# Designing a minibinder against a Veillonella phage tail assembly protein

The target is a phage tail assembly protein from Veillonella, possibly just one domain of the full protein.

Target sequence: METIKLVKPIMINDKEVSELHFDFNKLTSADFFDLEQESRMLGEITPNIVWGAKYRAMVAVKACKEKIKFEDIRDLMTFKDVAKITEAAANFLQFLD

The site spans helices and loops. The loop running from target Glu44 to Asn48 leads into a helix bearing Trp51, Ala53 and Arg56. Further helical residues include Phe70, Ile73, Phe79, Val82 and Glu87, with Phe95 and Leu96 in the terminal loop.

The binder has 70 residues and meets this site with two helices.

Starting binder sequence: SRRRRIRRIIIQIIDAIISLPVVIRYYYDKGIFTGGDVDDDTTFWFYLDVYQLLRSIIKLIRKLIRVLRE

The two are predicted to dock like this:
């Protein structure tokens, strides 16, 4: 499980959150297939899905223990914080070896 | 094997480098550089795509150098 401290705290369900906790290992193969399709519907354009920022964000949302939504990424989070969580997802997807 | 790891890293670097002009062309076609009425959401994802690709390439190059020095 990975903990990421936010530069700017966000409001989730009327509660201020300053840290997000991610469990990427809970994701199933079906989750990754579904997230690829969903990200393409949201406009993900990278030829290889693993480079896509939207895909990485959706993987992070799915793995997050706090009940964030994909819309919260753009609406609530700073660019720096989004970069942190997408990089965590990227590390899980590509650099686990 | 070490050789297999090196080959995989090189392929990943090439794949990431090839993806960058695809992303740039896509957003160029959407008007990101021409001062058109491009919304803030599109601009946000463009910068994140470019940033994440560049970081991935740098990290893969650093990984390759590290493996070569083993």
């Amino acid at each position: 499980m990975e903990t990421i401290k936010l530069v700017k705290p966000i409001m989730i369900n009327d509660k201020e959150v300053s840290e997000l906790h991610f469990d990427f290992n809970k994701l199933t193969s079906a989750d990754f297939f579904d997230l690829e399709q969903e990200s393409r519907m949201l406009g993900e354009i990278t030829p290889n899905i693993v480079w896509g920022a939207k895909y990485r964000a959706m993987v992070a949302v799915k793995a997050c223990k706090e009940k964030i939504k994909f819309e919260d990424i753009r609406d609530l989070m700073t660019f720096k914080d989004v970069a942190k969580i997408t990089e965590a997802a990227a590390n899980f997807l590509q650099f686990l070896d | 094997s070490r050789r297999r790891r090196i080959r995989r890293i090189i392929i990943q670097i090439i794949d990431a480098i090839i993806s960058l002009p695809v992303v740039i062309r896509y957003y160029y076609d959407k008007g990101i550089f021409t001062g058109g009425d491009v919304d803030d959401d599109t601009t946000f994802w463009f910068y994140l795509d470019v940033y994440q690709l560049l970081r991935s390439i740098i990290k893969l190059i650093r990984k390759l150098i590290r493996v070569l020095r083993e």

All structures here are models, and every statement about binding is a prediction drawn from them, with nothing measured. Each candidate is made from, and compared with, the best design so far, called the reference.

## Leu53Lys

Leu53Lys is expected to make a weaker binder. In helix 2 of the starting design, Leu53 packs against target Trp51. Lysine instead hydrogen-bonds to that tryptophan's backbone and brings a positive charge close to target Arg56. Binder Ser19, Val22 and Val23 gain some packing, but binder Asp15 loses its hydrogen bonds to target Asn48 and Trp51, along with its packing on the latter. Trading a nonpolar contact for likely charge repulsion seems a poor exchange, and leucine stays.

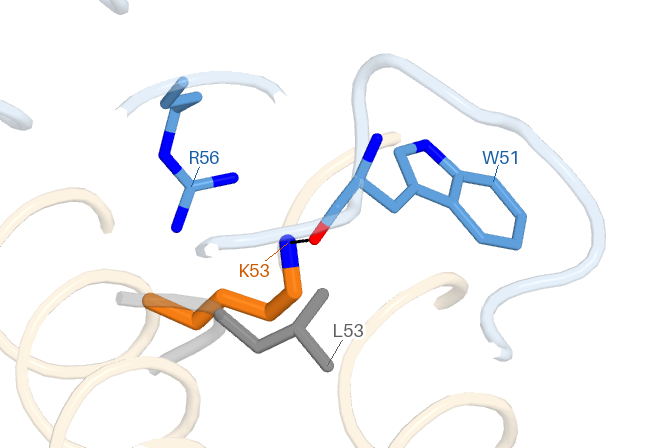
Leu53Lys beside target Trp51 and Arg56, with the old side chain in gray, the new one in orange and target residues in blue. These views use one predicted model apiece and draw its polar contacts as dashes; the discussion ignores those that don't recur across predictions.

## Gln52Ala

With Gln52Ala, predicted binding is essentially unchanged. Gln52, in helix 2, hydrogen-bonds to target Arg56, Thr86 and the backbone of Ala83, whereas alanine only grazes Arg56. These bonds apparently add little, perhaps because a polar group must give up bonds to water to form them. The reference keeps its glutamine.

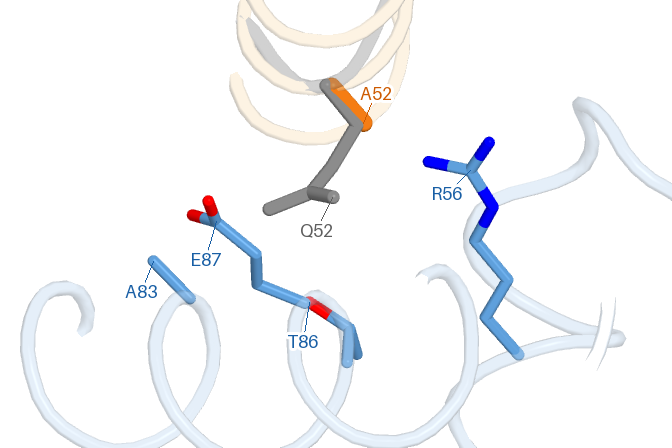
Gln52Ala with target Arg56, Ala83, Thr86 and Glu87.

## Tyr26Phe/Gln52Arg

The candidate carrying Tyr26Phe/Gln52Arg comes out far behind in the prediction. In the reference, Tyr26 of helix 1 packs on target Ile45, while Gln52 bonds to target Arg56 and its neighbors. The candidate cannot be placed reliably on the target, so there are no new contacts to interpret. A long, positive side chain next to target Arg56 is a plausible problem, but this pair alone cannot assign the blame. Both mutations are dropped.

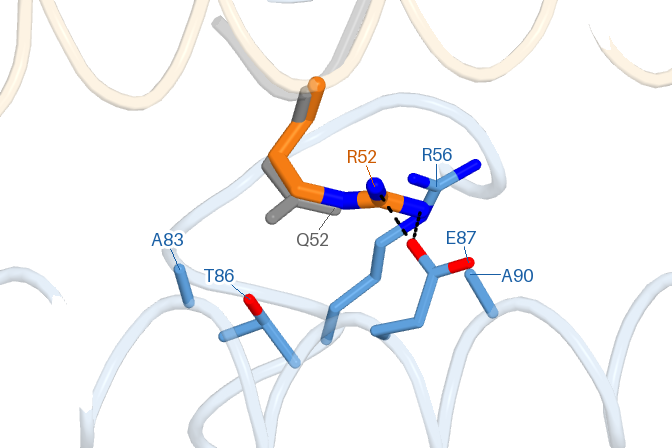
Gln52Arg with target Arg56, Ala83, Thr86, Glu87 and Ala90.

## Lys63His

The predicted effect of Lys63His is neutral. Lys63, late in helix 2, only brushes target Phe95. Histidine packs against that ring, and binder Ser56 picks up a hydrogen bond to target Gln94. Contacts with the end of the target chain may be too peripheral to matter much, and lysine is retained.

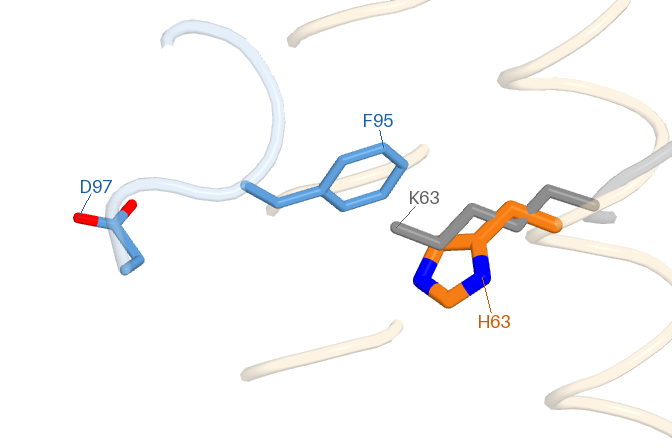
Lys63His with target Phe95 and Asp97.

## Ser19Phe

Ser19Phe is computed to be unfavorable. Ser19, in helix 1, makes only glancing contact with target Pro47 and Trp51. Phenylalanine packs on both and on Thr46, but binder Val22 loses target Pro47 and binder Val23 loses target Ile45. The bulky ring probably makes room for itself by holding the neighboring helix surface away from the loop. Serine stays in the reference.

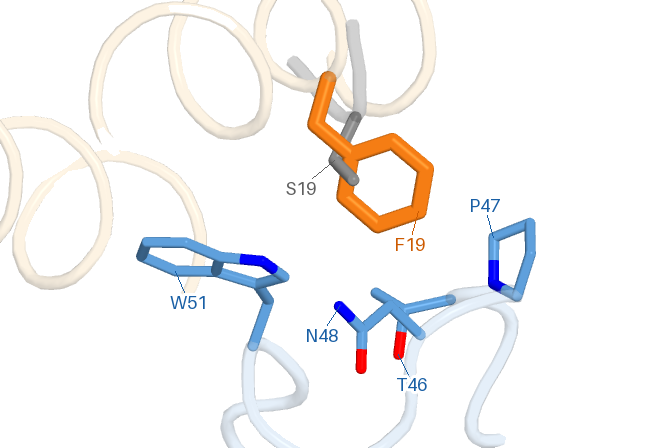
Ser19Phe with target Thr46, Pro47, Asn48 and Trp51.

## Arg55Ser

Arg55Ser comes out about level in the prediction. Arg55, in helix 2, forms a salt bridge with target Glu87, and serine keeps no lasting contact with the target. Binder Lys59 also pairs with that glutamate in the reference, which may make the arginine dispensable. The mutation is not adopted.

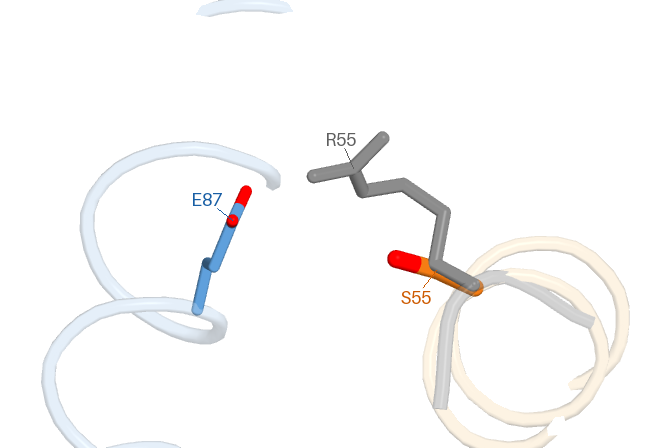
Arg55Ser with target Glu87.

## Tyr26Leu

Tyr26Leu is expected to bind about as well as the reference. Leucine keeps the tyrosine's packing on target Ile45 and also reaches Pro47. Binder Val23 shifts from target Ile45 to Thr46, while binder Tyr27 moves onto Ile45. This loop seems to accept more than one arrangement of nonpolar side chains. With no clear gain, tyrosine remains.

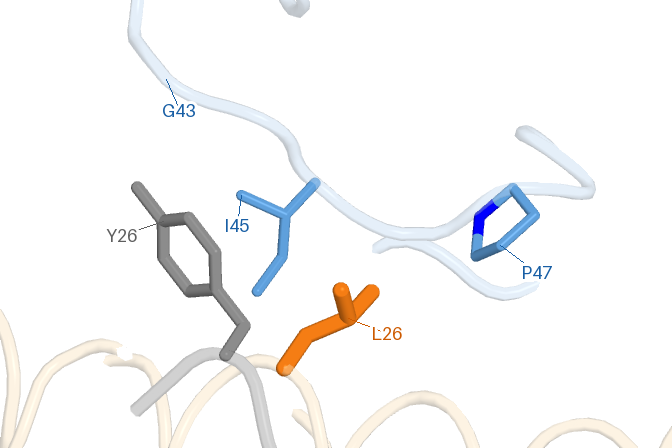
Tyr26Leu with target Gly43, Ile45 and Pro47.

## Tyr26Val

For Tyr26Val, the predicted effect is negligible. Even this short side chain packs on target Ile45, again joined by binder Tyr27, although binder Asp15 stops packing on target Trp51. Position 26 appears not to need an aromatic ring to cover the isoleucine. The reference is unchanged.

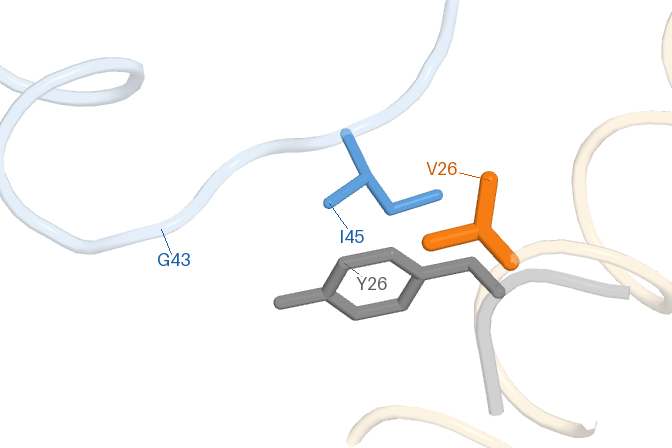
Tyr26Val with target Gly43 and Ile45.

## Tyr26Phe/Lys63Ala

Together, Tyr26Phe/Lys63Ala are computed to be neutral. Phenylalanine packs on target Ile45 as tyrosine does, and alanine gives up the lysine's faint contact with target Phe95. Neither is kept. Because Phe26 is tolerated here, Gln52Arg becomes the likelier cause of the large predicted loss with Tyr26Phe/Gln52Arg, though it has not been tested alone.

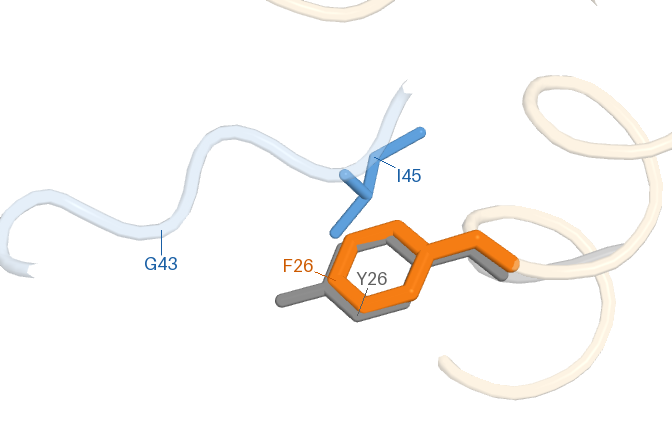
Tyr26Phe with target Gly43 and Ile45.

## Leu48Gln

Leu48Gln is expected to give a stronger binder. Leu48, in helix 2, packs among target Ala53, Phe79, Val82 and Ala83. Glutamine keeps the packing on Phe79 and Val82 and adds a hydrogen bond to the Phe79 backbone, while the alanine contacts disappear and binder Gln52 loses its bond to target Thr86.

A polar residue is a surprising fit for such a nonpolar patch. The backbone bond may pay for the lost packing, or an unbranched side chain may simply sit more comfortably. This candidate becomes the reference.

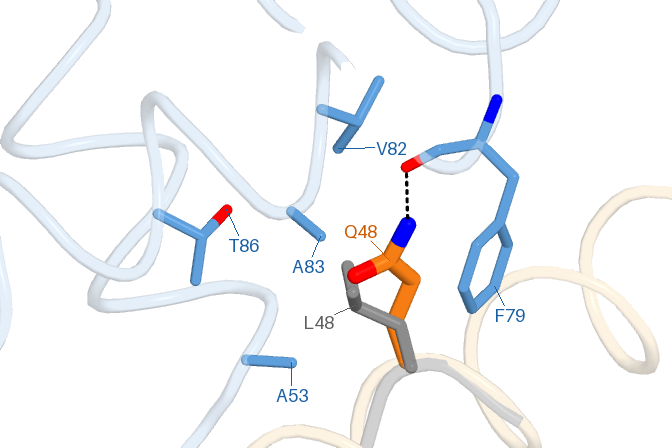
Leu48Gln with target Ala53, Phe79, Val82, Ala83 and Thr86.

## Gln48Met/Ser56Asp

Gln48Met/Ser56Asp comes out ahead in the prediction. Methionine gives up the backbone hydrogen bond but restores packing on target Ala53 and Ala83, keeping Phe79 and Val82. Like glutamine, it is flexible and unbranched, which may be what this patch prefers. Further along helix 2, Ser56 packs on target Trp51 and hydrogen-bonds to target Arg56. Aspartate keeps the packing and turns that bond into a salt bridge.

Nearby, binder Gln52 trades its contacts with target Ala83 and Thr86 for packing on Ala53. Binder Arg55 now packs on target Glu87 but also lies near the like charge of Arg56. Both mutations make chemical sense, and their contributions cannot be separated. Both enter the reference.

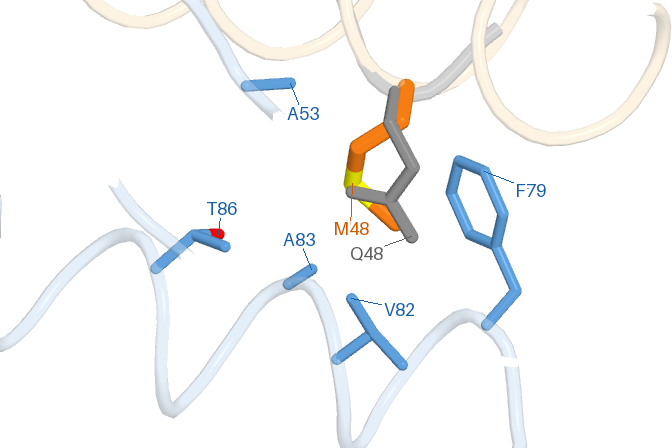
Gln48Met with target Ala53, Phe79, Val82, Ala83 and Thr86.

## Val23Thr

The predicted effect of Val23Thr is negative. In helix 1, threonine packs on target Ile45 just as valine does, and the only contact lost is a distant one, between binder Phe44 and target Arg74. The contacts do not readily explain the result, though swapping a methyl for a hydroxyl against an isoleucine could carry a cost. Valine is retained.

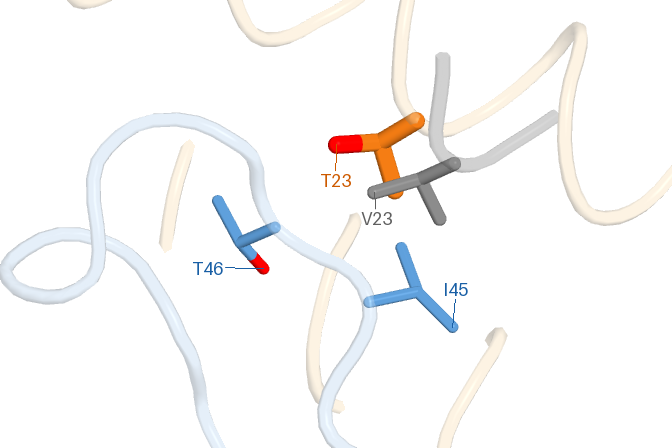
Val23Thr with target Ile45 and Thr46.

## Arg55Glu/Lys59Tyr

Arg55Glu/Lys59Tyr yields what is expected to be a weaker binder. In the reference, both helix 2 residues form salt bridges with target Glu87, and Lys59 also hydrogen-bonds to target Asn91. Glu55 makes no persistent contact, while Tyr59 packs on target Leu96 and bonds to its backbone.

Removing the arginine alone was tolerated in an earlier reference. Here target Glu87 loses both partners and gains an acidic neighbor, which probably outweighs the tyrosine's new contacts. Neither mutation can be singled out, and neither is carried forward.

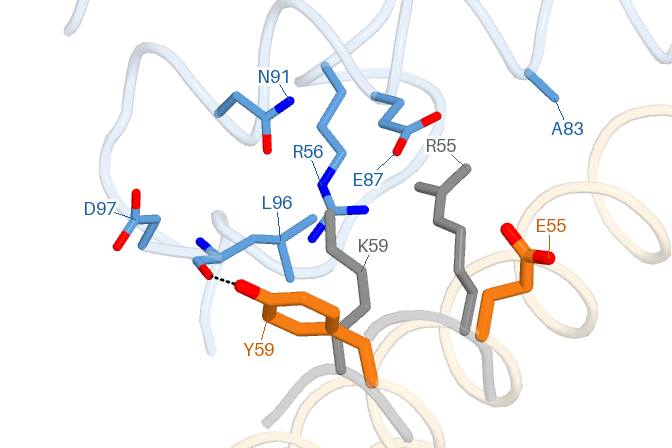
Arg55Glu/Lys59Tyr with target Arg56, Ala83, Glu87, Asn91, Leu96 and Asp97.

## Asp56Glu

Asp56Glu falls behind the reference in the prediction. Glutamate preserves the packing on target Trp51 and the salt bridge with target Arg56, and adds packing on that arginine and a hydrogen bond to Gln94. Binder Arg55 moves away from target Arg56 and stops packing on Glu87. These changes offer no clear reason for the loss. The longer side chain may be harder to fit or to hold still, and aspartate stays.

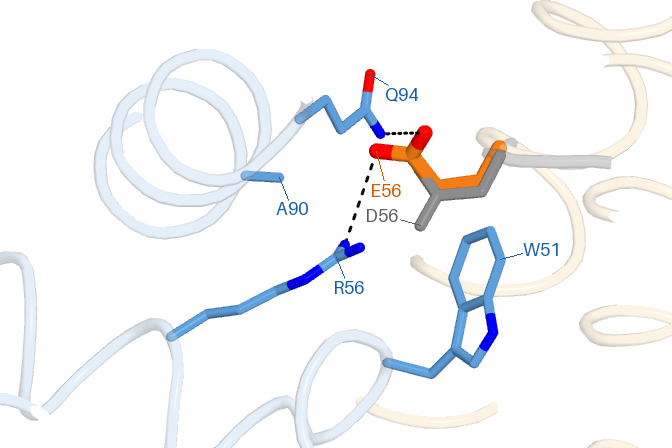
Asp56Glu with target Trp51, Arg56, Ala90 and Gln94.

## Ser19Asn

Ser19Asn is computed to be favorable. Where serine hardly reaches the target, asparagine packs on Thr46, Pro47 and Trp51 and hydrogen-bonds to the backbone of Asn48. Binder Asp15 gains packing on target Asn48, and binder Val23 on target Thr46.

Phenylalanine at this position packed on the same residues but cost its neighbors their contacts. Asparagine seems large enough to fill the gap without crowding it, and its amide suits the loop's backbone. It joins the reference.

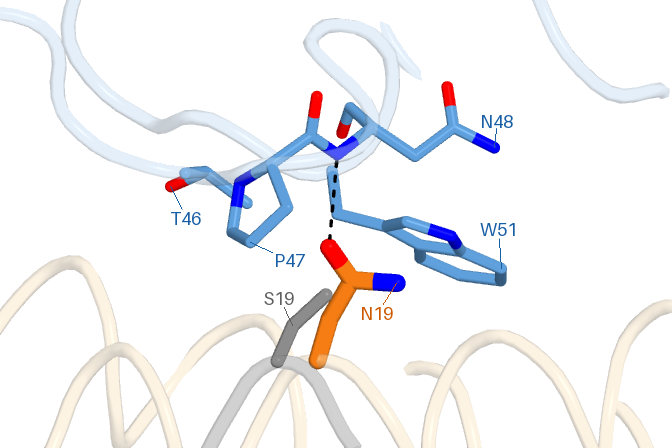
Ser19Asn with target Thr46, Pro47, Asn48 and Trp51.

## Trp45Tyr

With Trp45Tyr, the predicted effect is strongly negative. Trp45, in helix 2, packs in a pocket lined by target Ala53, Lys54, Ala57, Phe70 and Ile73. Tyrosine no longer reaches Ala57 or Ile73, and binder Tyr51 also loses target Ala83. The smaller ring probably leaves part of the pocket empty, suggesting that the tryptophan is a main anchor. It remains in place.

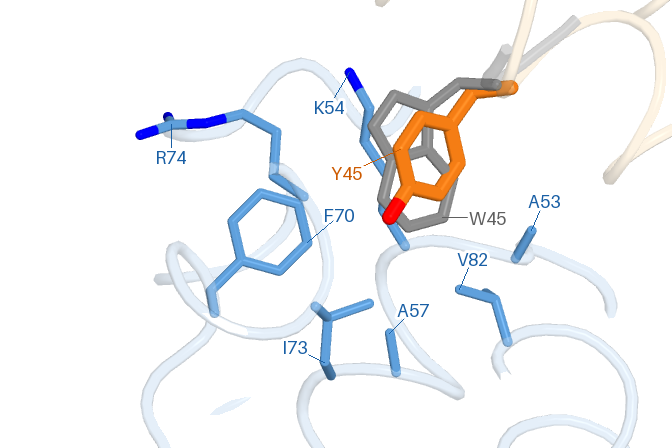
Trp45Tyr with target Ala53, Lys54, Ala57, Phe70, Ile73, Arg74 and Val82.

## Phe44Trp

Phe44Trp makes little difference to predicted binding. Phe44, in helix 2, packs on target Phe79 and Val82. Tryptophan keeps these contacts and extends to Arg74, while binder Asp15 loses its packing on target Asn48. There seems to be room for the larger ring but no reward for it, so phenylalanine is kept.

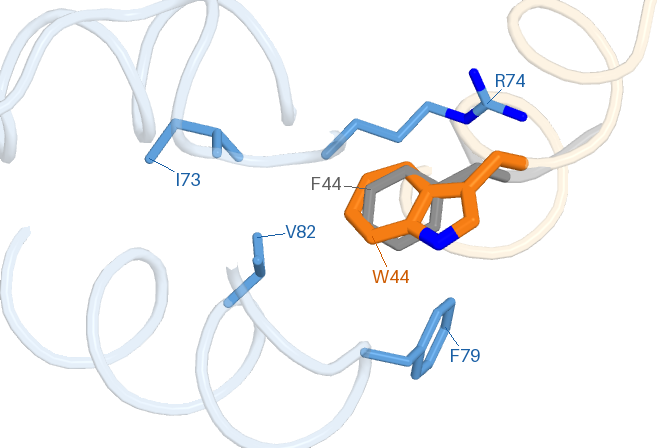
Phe44Trp with target Ile73, Arg74, Phe79 and Val82.

## The final design

The best design carries Ser19Asn/Leu48Met/Ser56Asp relative to the start, with position 48 having passed through glutamine. It is expected to be a much stronger binder than the starting design, and its interface is modeled with confidence.

Final binder sequence: SRRRRIRRIIIQIIDAIINLPVVIRYYYDKGIFTGGDVDDDTTFWFYMDVYQLLRDIIKLIRKLIRVLRE

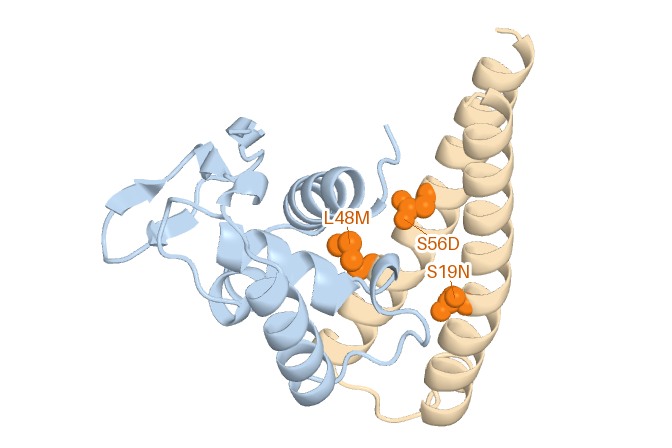
The whole final complex, with the target in pale blue, the binder in pale orange and side chains that differ from the start as orange spheres.

## What this target wants from a binder

The predictions favor a nonpolar core on helix 2. Binder Trp45 fills the pocket by target Ala57, Phe70 and Ile73, and tyrosine is a poor substitute. Beside it, the patch around target Phe79 and Val82 accepts either phenylalanine or tryptophan at binder position 44. It appears to prefer an unbranched side chain at position 48, with methionine in the best design.

Target Trp51 is a second hub, surrounded by binder Asp15, Ala16, Asn19, Leu53, Asp56 and Leu60. Here the predictions favor leucine over lysine at position 53, and a modest amide over a bulky ring at position 19. Along the target's Ile45 loop, binder position 23 does better as valine than threonine, while position 26 tolerates a range of nonpolar shapes.

The favored charges complement the target: a short acid at binder position 56 for target Arg56, and at least one basic residue at 55 or 59 for target Glu87. New positive charge at binder positions 52 and 53, close to target Arg56, is best avoided, though the evidence for 52 is indirect. Extra contacts at positions 44 and 63 bring no clear predicted gain, and those made by Phe19 or Glu56 come with a predicted loss, so fit appears to matter more than reach.